Designing a minibinder against an LppP/LprE family lipoprotein

The target was an LppP/LprE family lipoprotein from Mycobacteriaceae.

Target sequence: MNRWFAATTAAALTGLSVIASPAAAAQNCGGPDEPAAIRFAFAQLPFEPLTGAKWDPTPVASNYDPCATLSTILVTVEGATGSSPVQALMFHHGEFVGTGTAKAHGFTSLDADASSDDTVVLTYKTPDESTVRYRWHDDRVVMLDPAPSAE

Starting binder: MIRTLEEREYEDERYRLILRILRNEDTGLRAAFLEIHKRSPGESEWSNILFYQALIGEDGRVTWRPEQPSAEVQAALDAHPEVMEDIEELAAR

Structure prediction before any mutation:
């Protein structure tokens, strides 16, 4: 339940632009565009003065959709190689709600075809290949499969 | 290189918070870093991994980033009000 859904339906905007839901062509559901969502999430991740590494704002992969119940943006560090850590940023209706795992994992990919409105499917190849379905349930992200083995 | 100077854990039925006081050994910068896990009542697995962090100045002043936590982070902090007191004490060392 987002307290932010003033006027709540896609129909019948009040004509006040306060909700930022102008005519049906603007299907952002009141959420930020992808670059803004990334900046907001990065502000909440461990930052470079502590870690010595900067997060690269160019996504590795993304199905970000501010209208989706759950969507993700995969990011890695600047200068990354294929083995570099990848972190999954999770969003509920465009609001950052945390990462997929506490630590970033190498060789993380998004299975967009298996993902849906409320479910993000990630594949991890460290140390063995595993697939984890992340689903939005009530007020949080739930792992429907065992956490990746390097946890 | 990042060194953990202190680590504390706080847990109830819904939240698990891990506080670390960190120092970048190359710069001397200190930080308070909270790792926050959430679960539904009755479940055993933790999910939702959130972070909240602050820089600790040389004088021990704590500057949070972002200045205001998200509603979920605030709920976790409200459940464990001693965390903020512990951070102030540890920052002053």
């Amino acid at each position: 339940m987002n307290r932010w859904f003033a006027a709540t339906t896609a129909a019948a905007l009040t004509g006040l632009s306060v909700i930022a839901s102008p005519a049906a062509a603007a299907q952002n559901c009141g959420g930020p565009d992808e670059p803004a969502a990334i900046r907001f999430a990065f502000a909440q991740l461990p930052f470079e003065p502590l870690t010595g590494a900067k997060w690269d704002p160019t996504p590795v992969a993304s199905n970000y959709d501010p209208c989706a119940t759950l969507s993700t943006i995969l990011v890695t560090v600047e200068g990354a190689t294929g083995s570099s850590p990848v972190q999954a940023l999770m969003f509920h209706h465009g609001e950052f709600v945390g990462t997929g795992t506490a630590k970033a994992h190498g060789f993380t990919s998004l299975d967009a075809d298996a993902s849906s409105d409320d479910t993000v499917v990630l594949t991890y190849k460290t140390p063995d290949e595993s697939t984890v379905r992340y689903r939005w349930h009530d007020d949080r992200v739930v792992m429907l499969d065992p956490a990746p083995s390097a946890e | 290189m990042i060194r953990t100077l202190e680590e504390r854990e706080y847990e109830d039925e819904r939240y698990r918070l891990i506080l670390r006081i960190l120092r970048n050994e190359d710069t001397g910068l200190r930080a308070a870093f909270l790792e926050i896990h959430k679960r539904s009542p009755g479940e055993s697995e933790w999910s939702n991994i959130l972070f909240y962090q602050a820089l600790i100045g040389e004088d021990g002043r704590v500057t949070w980033r972002p200045e205001q936590p998200s509603a979920e982070v605030q709920a976790a902090l409200d459940a464990h009000p001693e965390v903020m007191e512990d951070i102030e004490e540890l920052a002053a060392r």

Every structure and binding outcome described here was predicted by computer, and none was measured.

1. The first step changed the binder's N to E at position 48, and predicted affinity decreased. This loop asparagine had rested against target R140 and hydrogen-bonded to the backbone of target V141. The longer, charged glutamate may have suited that site poorly, but the variant could not be placed reliably on the target. The starting design remained the template, the best design so far.

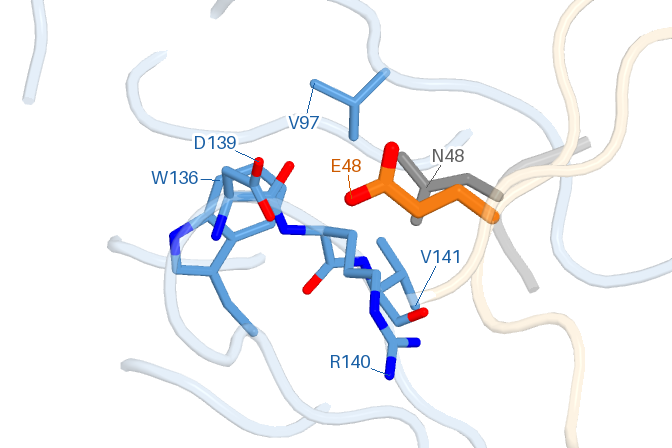
N to E at position 48, overlaid on the earlier pose near target R140 and V141, with the old side chain gray, the new one orange and target residues blue. The close-ups each come from a single predicted structure, whose polar contacts are dashed; the discussion ignores those that don't recur across predictions.

2. With N to S at position 48, predicted binding stayed about level, so the template was unchanged. Serine gave up the packing against target R140 but kept a hydrogen bond to the target's V141 backbone, suggesting that the bond mattered more.

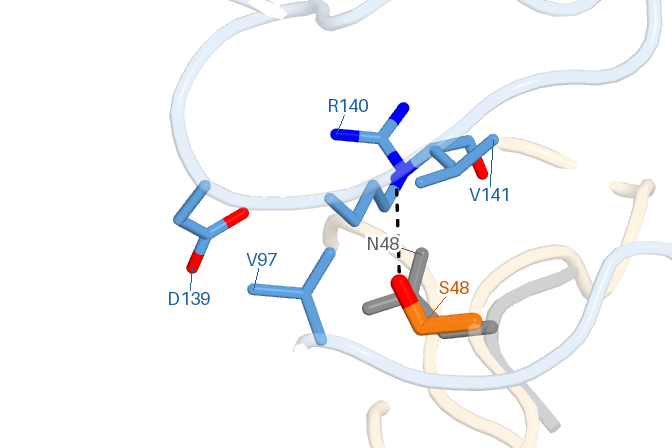
N to S at position 48, beside target R140 and V141.

3. Mutating E to Y at position 35, in the third strand, was predicted to impair binding and was dropped. Glutamate had only grazed target A102. An aromatic ring may have been too bulky here, though there was no dependable model of the complex to confirm it.

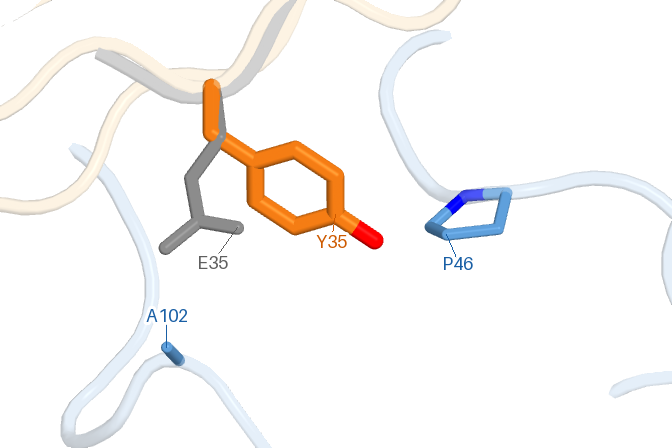
E to Y at position 35, overlaid on the earlier pose near target P46 and A102.

4. A to L at position 31, on the same strand, scored below the template and was set aside. Alanine had nestled against target L50, perhaps leaving little room for a larger side chain. How the leucine variant would sit was uncertain.

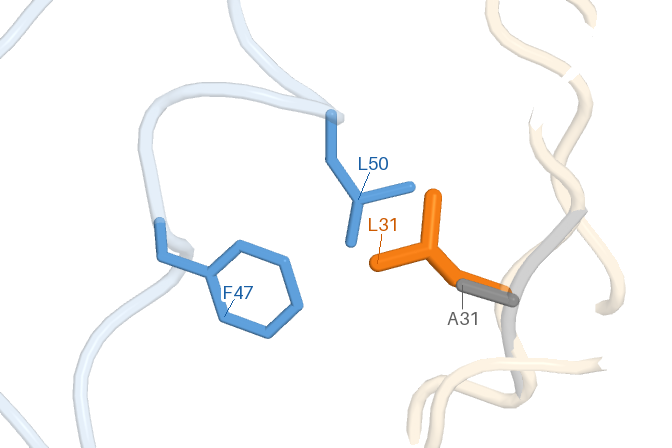
A to L at position 31, overlaid on the earlier pose near target F47 and L50.

5. Changing N to I at position 24, in the second strand, was predicted to weaken binding, and asparagine stayed. It had only brushed target P49 and L50, and the variant had no trustworthy placement, so the contacts did not explain the loss.

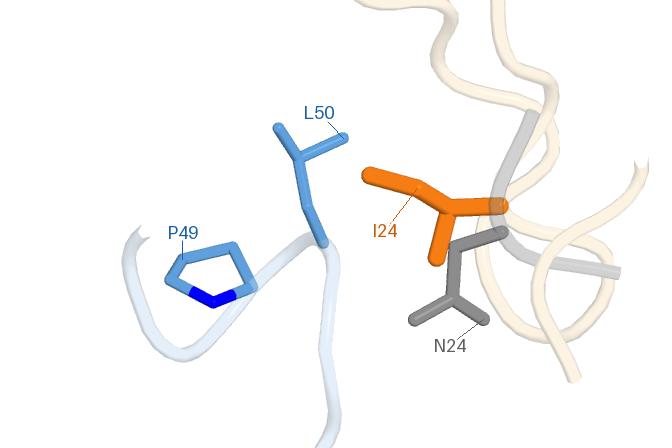
N to I at position 24, overlaid on the earlier pose near target P49 and L50.

6. With S to L at position 70, predicted affinity increased greatly. The loop serine had made no lasting contact, whereas leucine lay against target F40 and Q44. Binder Q53 also gained a hydrogen bond to the backbone of target F47. Covering an unused aromatic patch with a hydrophobic side chain probably drove the gain, and this design became the template.

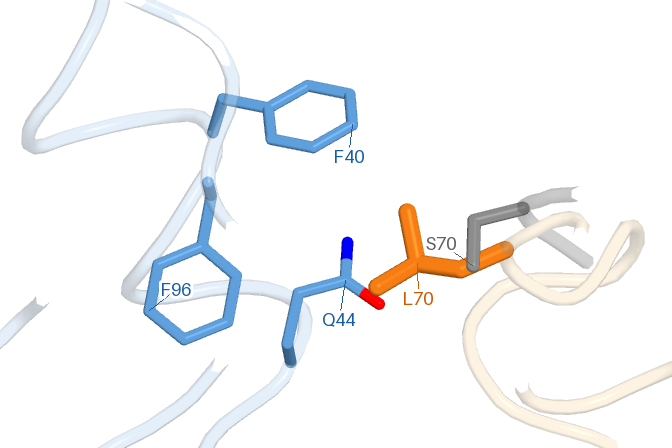
S to L at position 70, with target F40, Q44 and F96.

7. N to I at position 48 scored below the new template and was discarded. Isoleucine still touched target R140, but its nonpolar side chain could not hydrogen-bond to the target's V141 backbone. Serine had kept the bond without the packing and been tolerated, so the comparison again pointed to the bond.

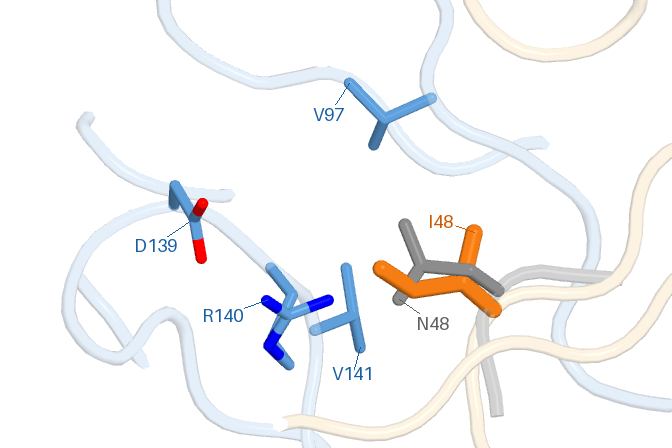
N to I at position 48, beside target R140 and V141.

8. F to S at position 51, in the fourth strand, made little difference to predicted affinity and was not adopted. Phenylalanine had contacted target L45, P46 and A102, while serine kept A102 and hydrogen-bonded to target T99. The binder shifted, so that its I2 reached target K103 and E151 and its T4 backbone bonded to that same glutamate. Meanwhile binder L29, F33 and E35 lost their packing against target P49, P46 and A102, respectively. Gains and losses may have cancelled.

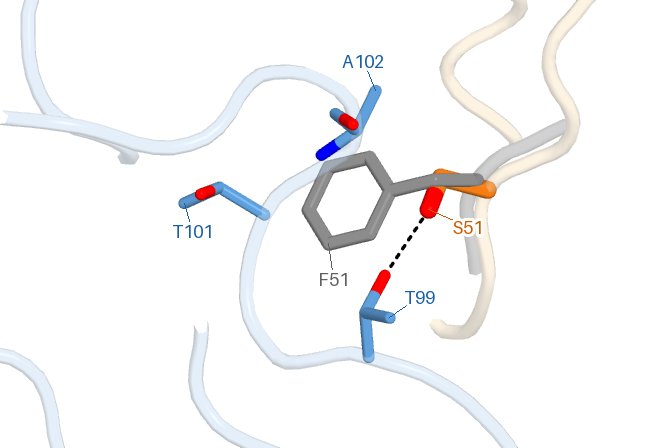
F to S at position 51, with the old binder overlaid on the new pose near target T99, T101 and A102.

9. Further along that strand, L to F at position 55 scored about level with the template, which was retained. The ring kept leucine's contact with target F47 and added target P49. Possibly offsetting this, binder Q53 lost its packing against target P46 and its hydrogen bond to the target's F47 backbone.

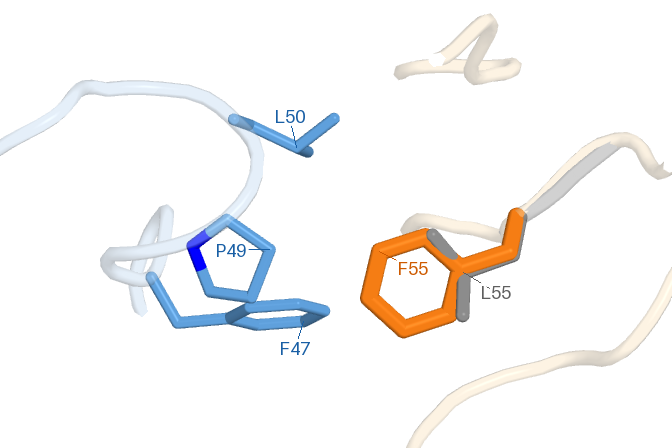
L to F at position 55, with target F47, P49 and L50.

10. F to Q at position 33, in the third strand, was predicted to improve binding. Phenylalanine had leaned on target P46, while glutamine only skimmed target P46 and L50. Packing was also lost between binder E35 and target A102, and between binder F51 and target L45. The contacts did not account for the gain. Q33 joined L70 in the template.

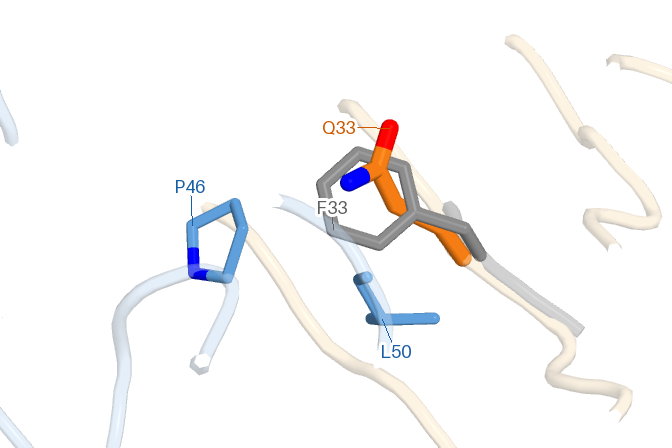
F to Q at position 33, near target P46 and L50.

11. L to F at position 55 was tried on this updated template, and predicted affinity hardly moved. Phenylalanine again reached target P49 as well as F47, and binder K38 gained packing against target D139. The extra contact brought no evident benefit, so leucine stayed.

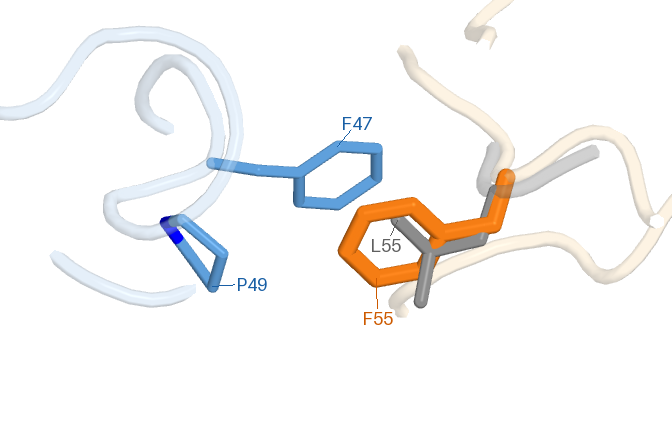
L to F at position 55, beside target F47 and P49.

12. After L to I at position 50, in the binder's fourth strand, predicted affinity decreased sharply, and the mutation was rejected. Leucine had lain across target V97 and G98. Isoleucine kept only V97, although binder N24 gained a hydrogen bond to the backbone of target L50. These side chains are similar in size and hydrophobicity, so shape was the likely cause, since isoleucine branches closer to the backbone.

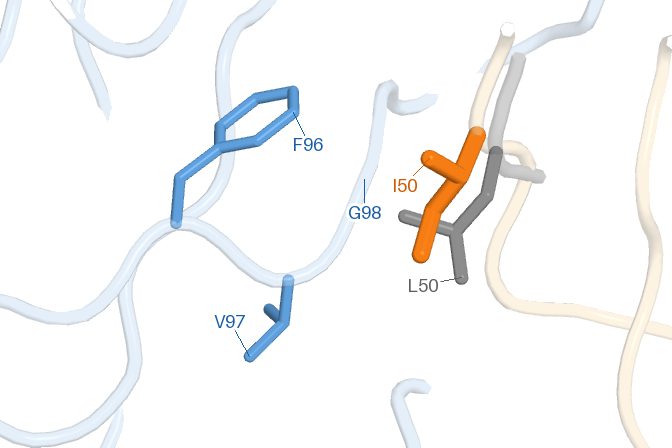
L to I at binder position 50, with target F96, V97 and G98.

13. S to L at position 47 scored far below the template and was not kept. The loop serine had hydrogen-bonded to the backbone of target V141. Leucine instead pressed against target V141, V142 and M143. Binder L50 gained contact with target F96, while binder N48 lost its packing against target V141. The added hydrophobic contact apparently could not repay the disturbance to this polar loop.

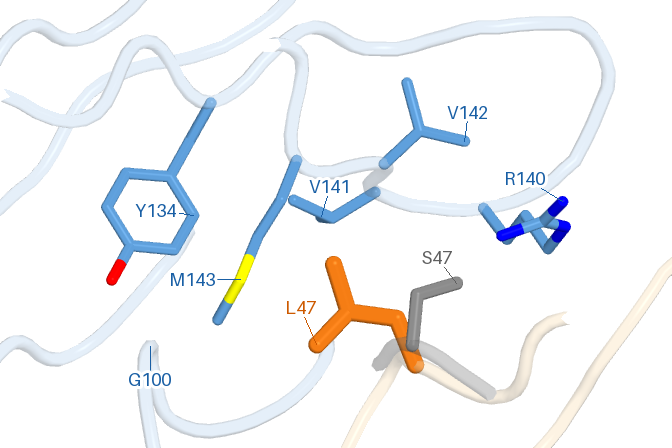
S to L at position 47, near target V141, V142 and M143.

14. Q to V at position 53, in the fourth strand, left predicted binding much the same, and glutamine was retained. It had hydrogen-bonded to the backbone of target L45 and touched target F47 and L50. Valine sat against target P46 and F47, so nonpolar packing may have compensated for the bond.

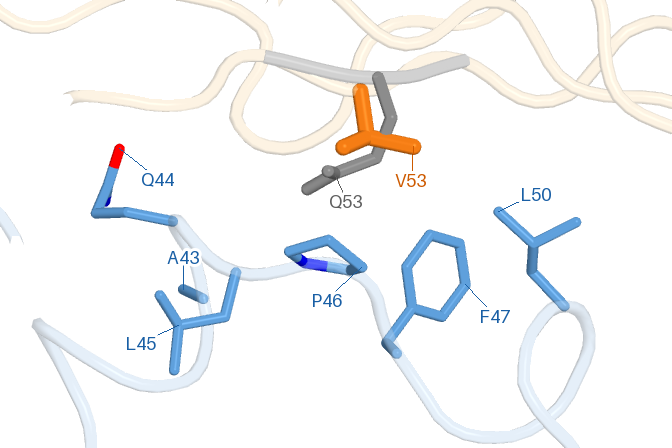
Q to V at position 53, with target L45, P46, F47 and L50.

15. I to P at position 49 was predicted to strengthen binding. Both residues made a backbone-to-backbone hydrogen bond with target T99 and rested on target T101 and A102, but contacts changed elsewhere. Binder N24 bonded to the backbone of target L50, binder E43 bonded to target H137, and binder K38 packed against target D139. Binder S40 and S47 lost their hydrogen bonds to target R140 and V141, respectively, and binder N48 stopped packing against target R140. Proline restricts the backbone and may have settled the loop into a more favorable shape. It entered the template.

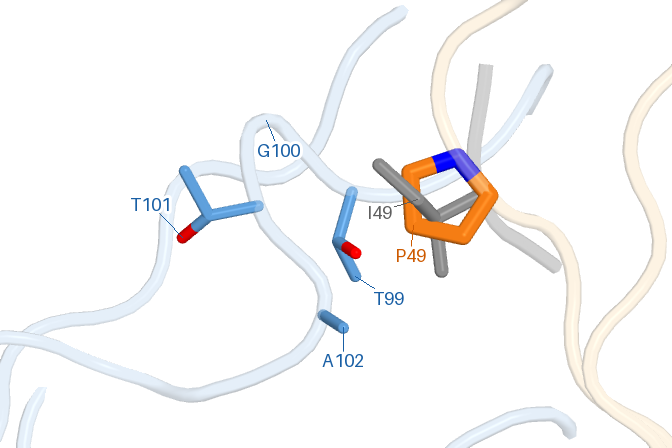
I to P at binder position 49, beside target T99, T101 and A102.

16. With E to A at position 35, predicted affinity decreased, so glutamate stayed. Only a glancing contact with target A102 disappeared, which hardly explained the result. Since both tyrosine and alanine had fared worse, bulk alone was an unlikely cause, and glutamate's charge or polarity may have mattered.

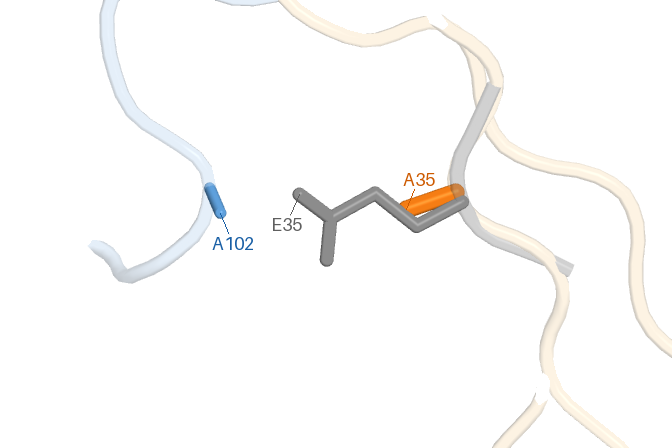
E to A at position 35, near target A102.

17. L to M at position 55 scored on a par with the template and was not carried forward. Methionine met target F47 as leucine had, consistent with a site that accepted several hydrophobic shapes.

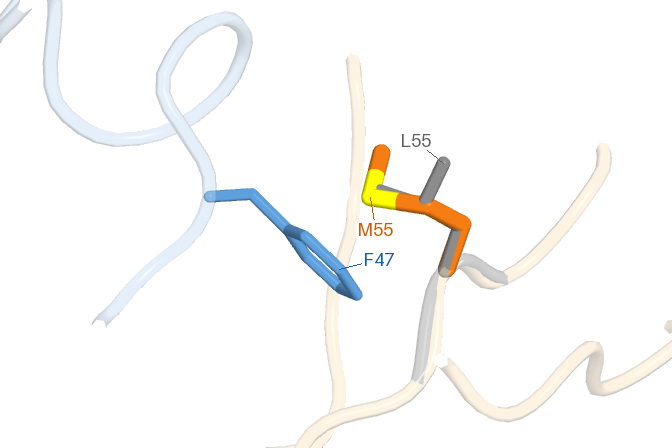
L to M at position 55, beside target F47.

18. N to D at position 48 was predicted to impair binding severely and was rejected. In this template, asparagine hydrogen-bonded to the backbones of target V97 and T99, packed against target T99 and V141, and paired its own backbone with that of target V141. The variant yielded no reliable complex. Aspartate has nearly the same shape but is charged and lacks the amide hydrogen-bond donor, which probably made it a poor partner for backbone carbonyls.

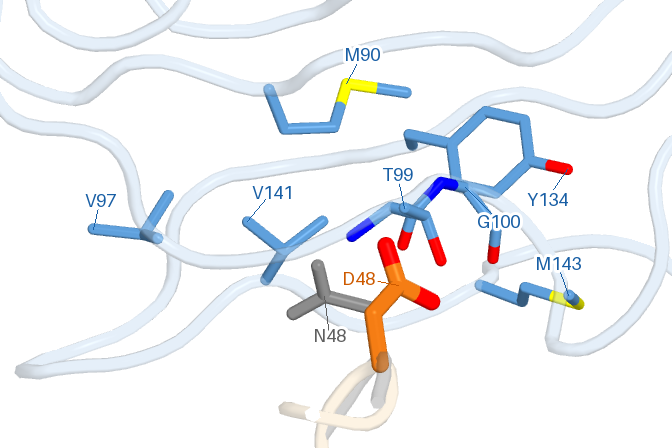
N to D at position 48, overlaid on the earlier pose near target V97, T99 and V141.

The best design was the template from step 15, carrying F to Q at position 33, I to P at position 49 and S to L at position 70. It scored far above the start, and its interface was predicted with confidence.

Final binder: MIRTLEEREYEDERYRLILRILRNEDTGLRAAQLEIHKRSPGESEWSNPLFYQALIGEDGRVTWRPEQPLAEVQAALDAHPEVMEDIEELAAR

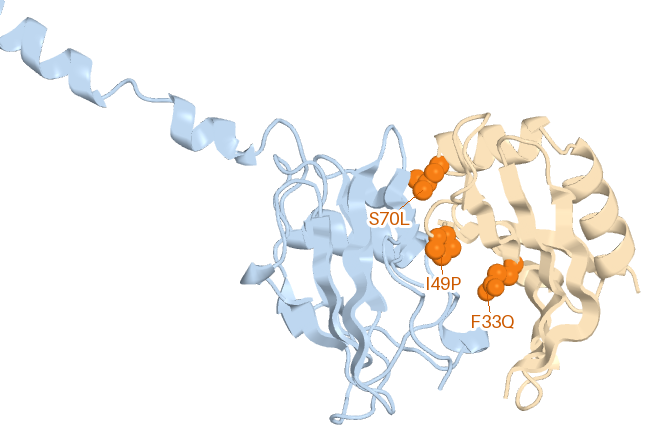
The final complex, with the target pale blue, the binder pale orange and the side chains that differ from the start as orange spheres.

Overall, the predictions favored a close fit of binder positions 48 to 50 against the target stretch from F96 to A102 and nearby V141. That meant a neutral hydrogen-bonding side chain at 48 (asparagine, or serine on the starting design), proline at 49 and leucine at 50. They also favored leucine at 70 over target F40 and Q44, glutamine over phenylalanine at 33, and a small alanine at 31 against target L50. Around target F47 they were more permissive, accepting glutamine or valine at 53 and leucine, methionine or phenylalanine at 55. Binder K38 and E43 formed modelled salt bridges with target D139 and R140, though no step tested them. The predictions argued against acidic residues or isoleucine at 48, isoleucine at 24 or 50, leucine at 31 or 47, and tyrosine or alanine in place of the binder's E35.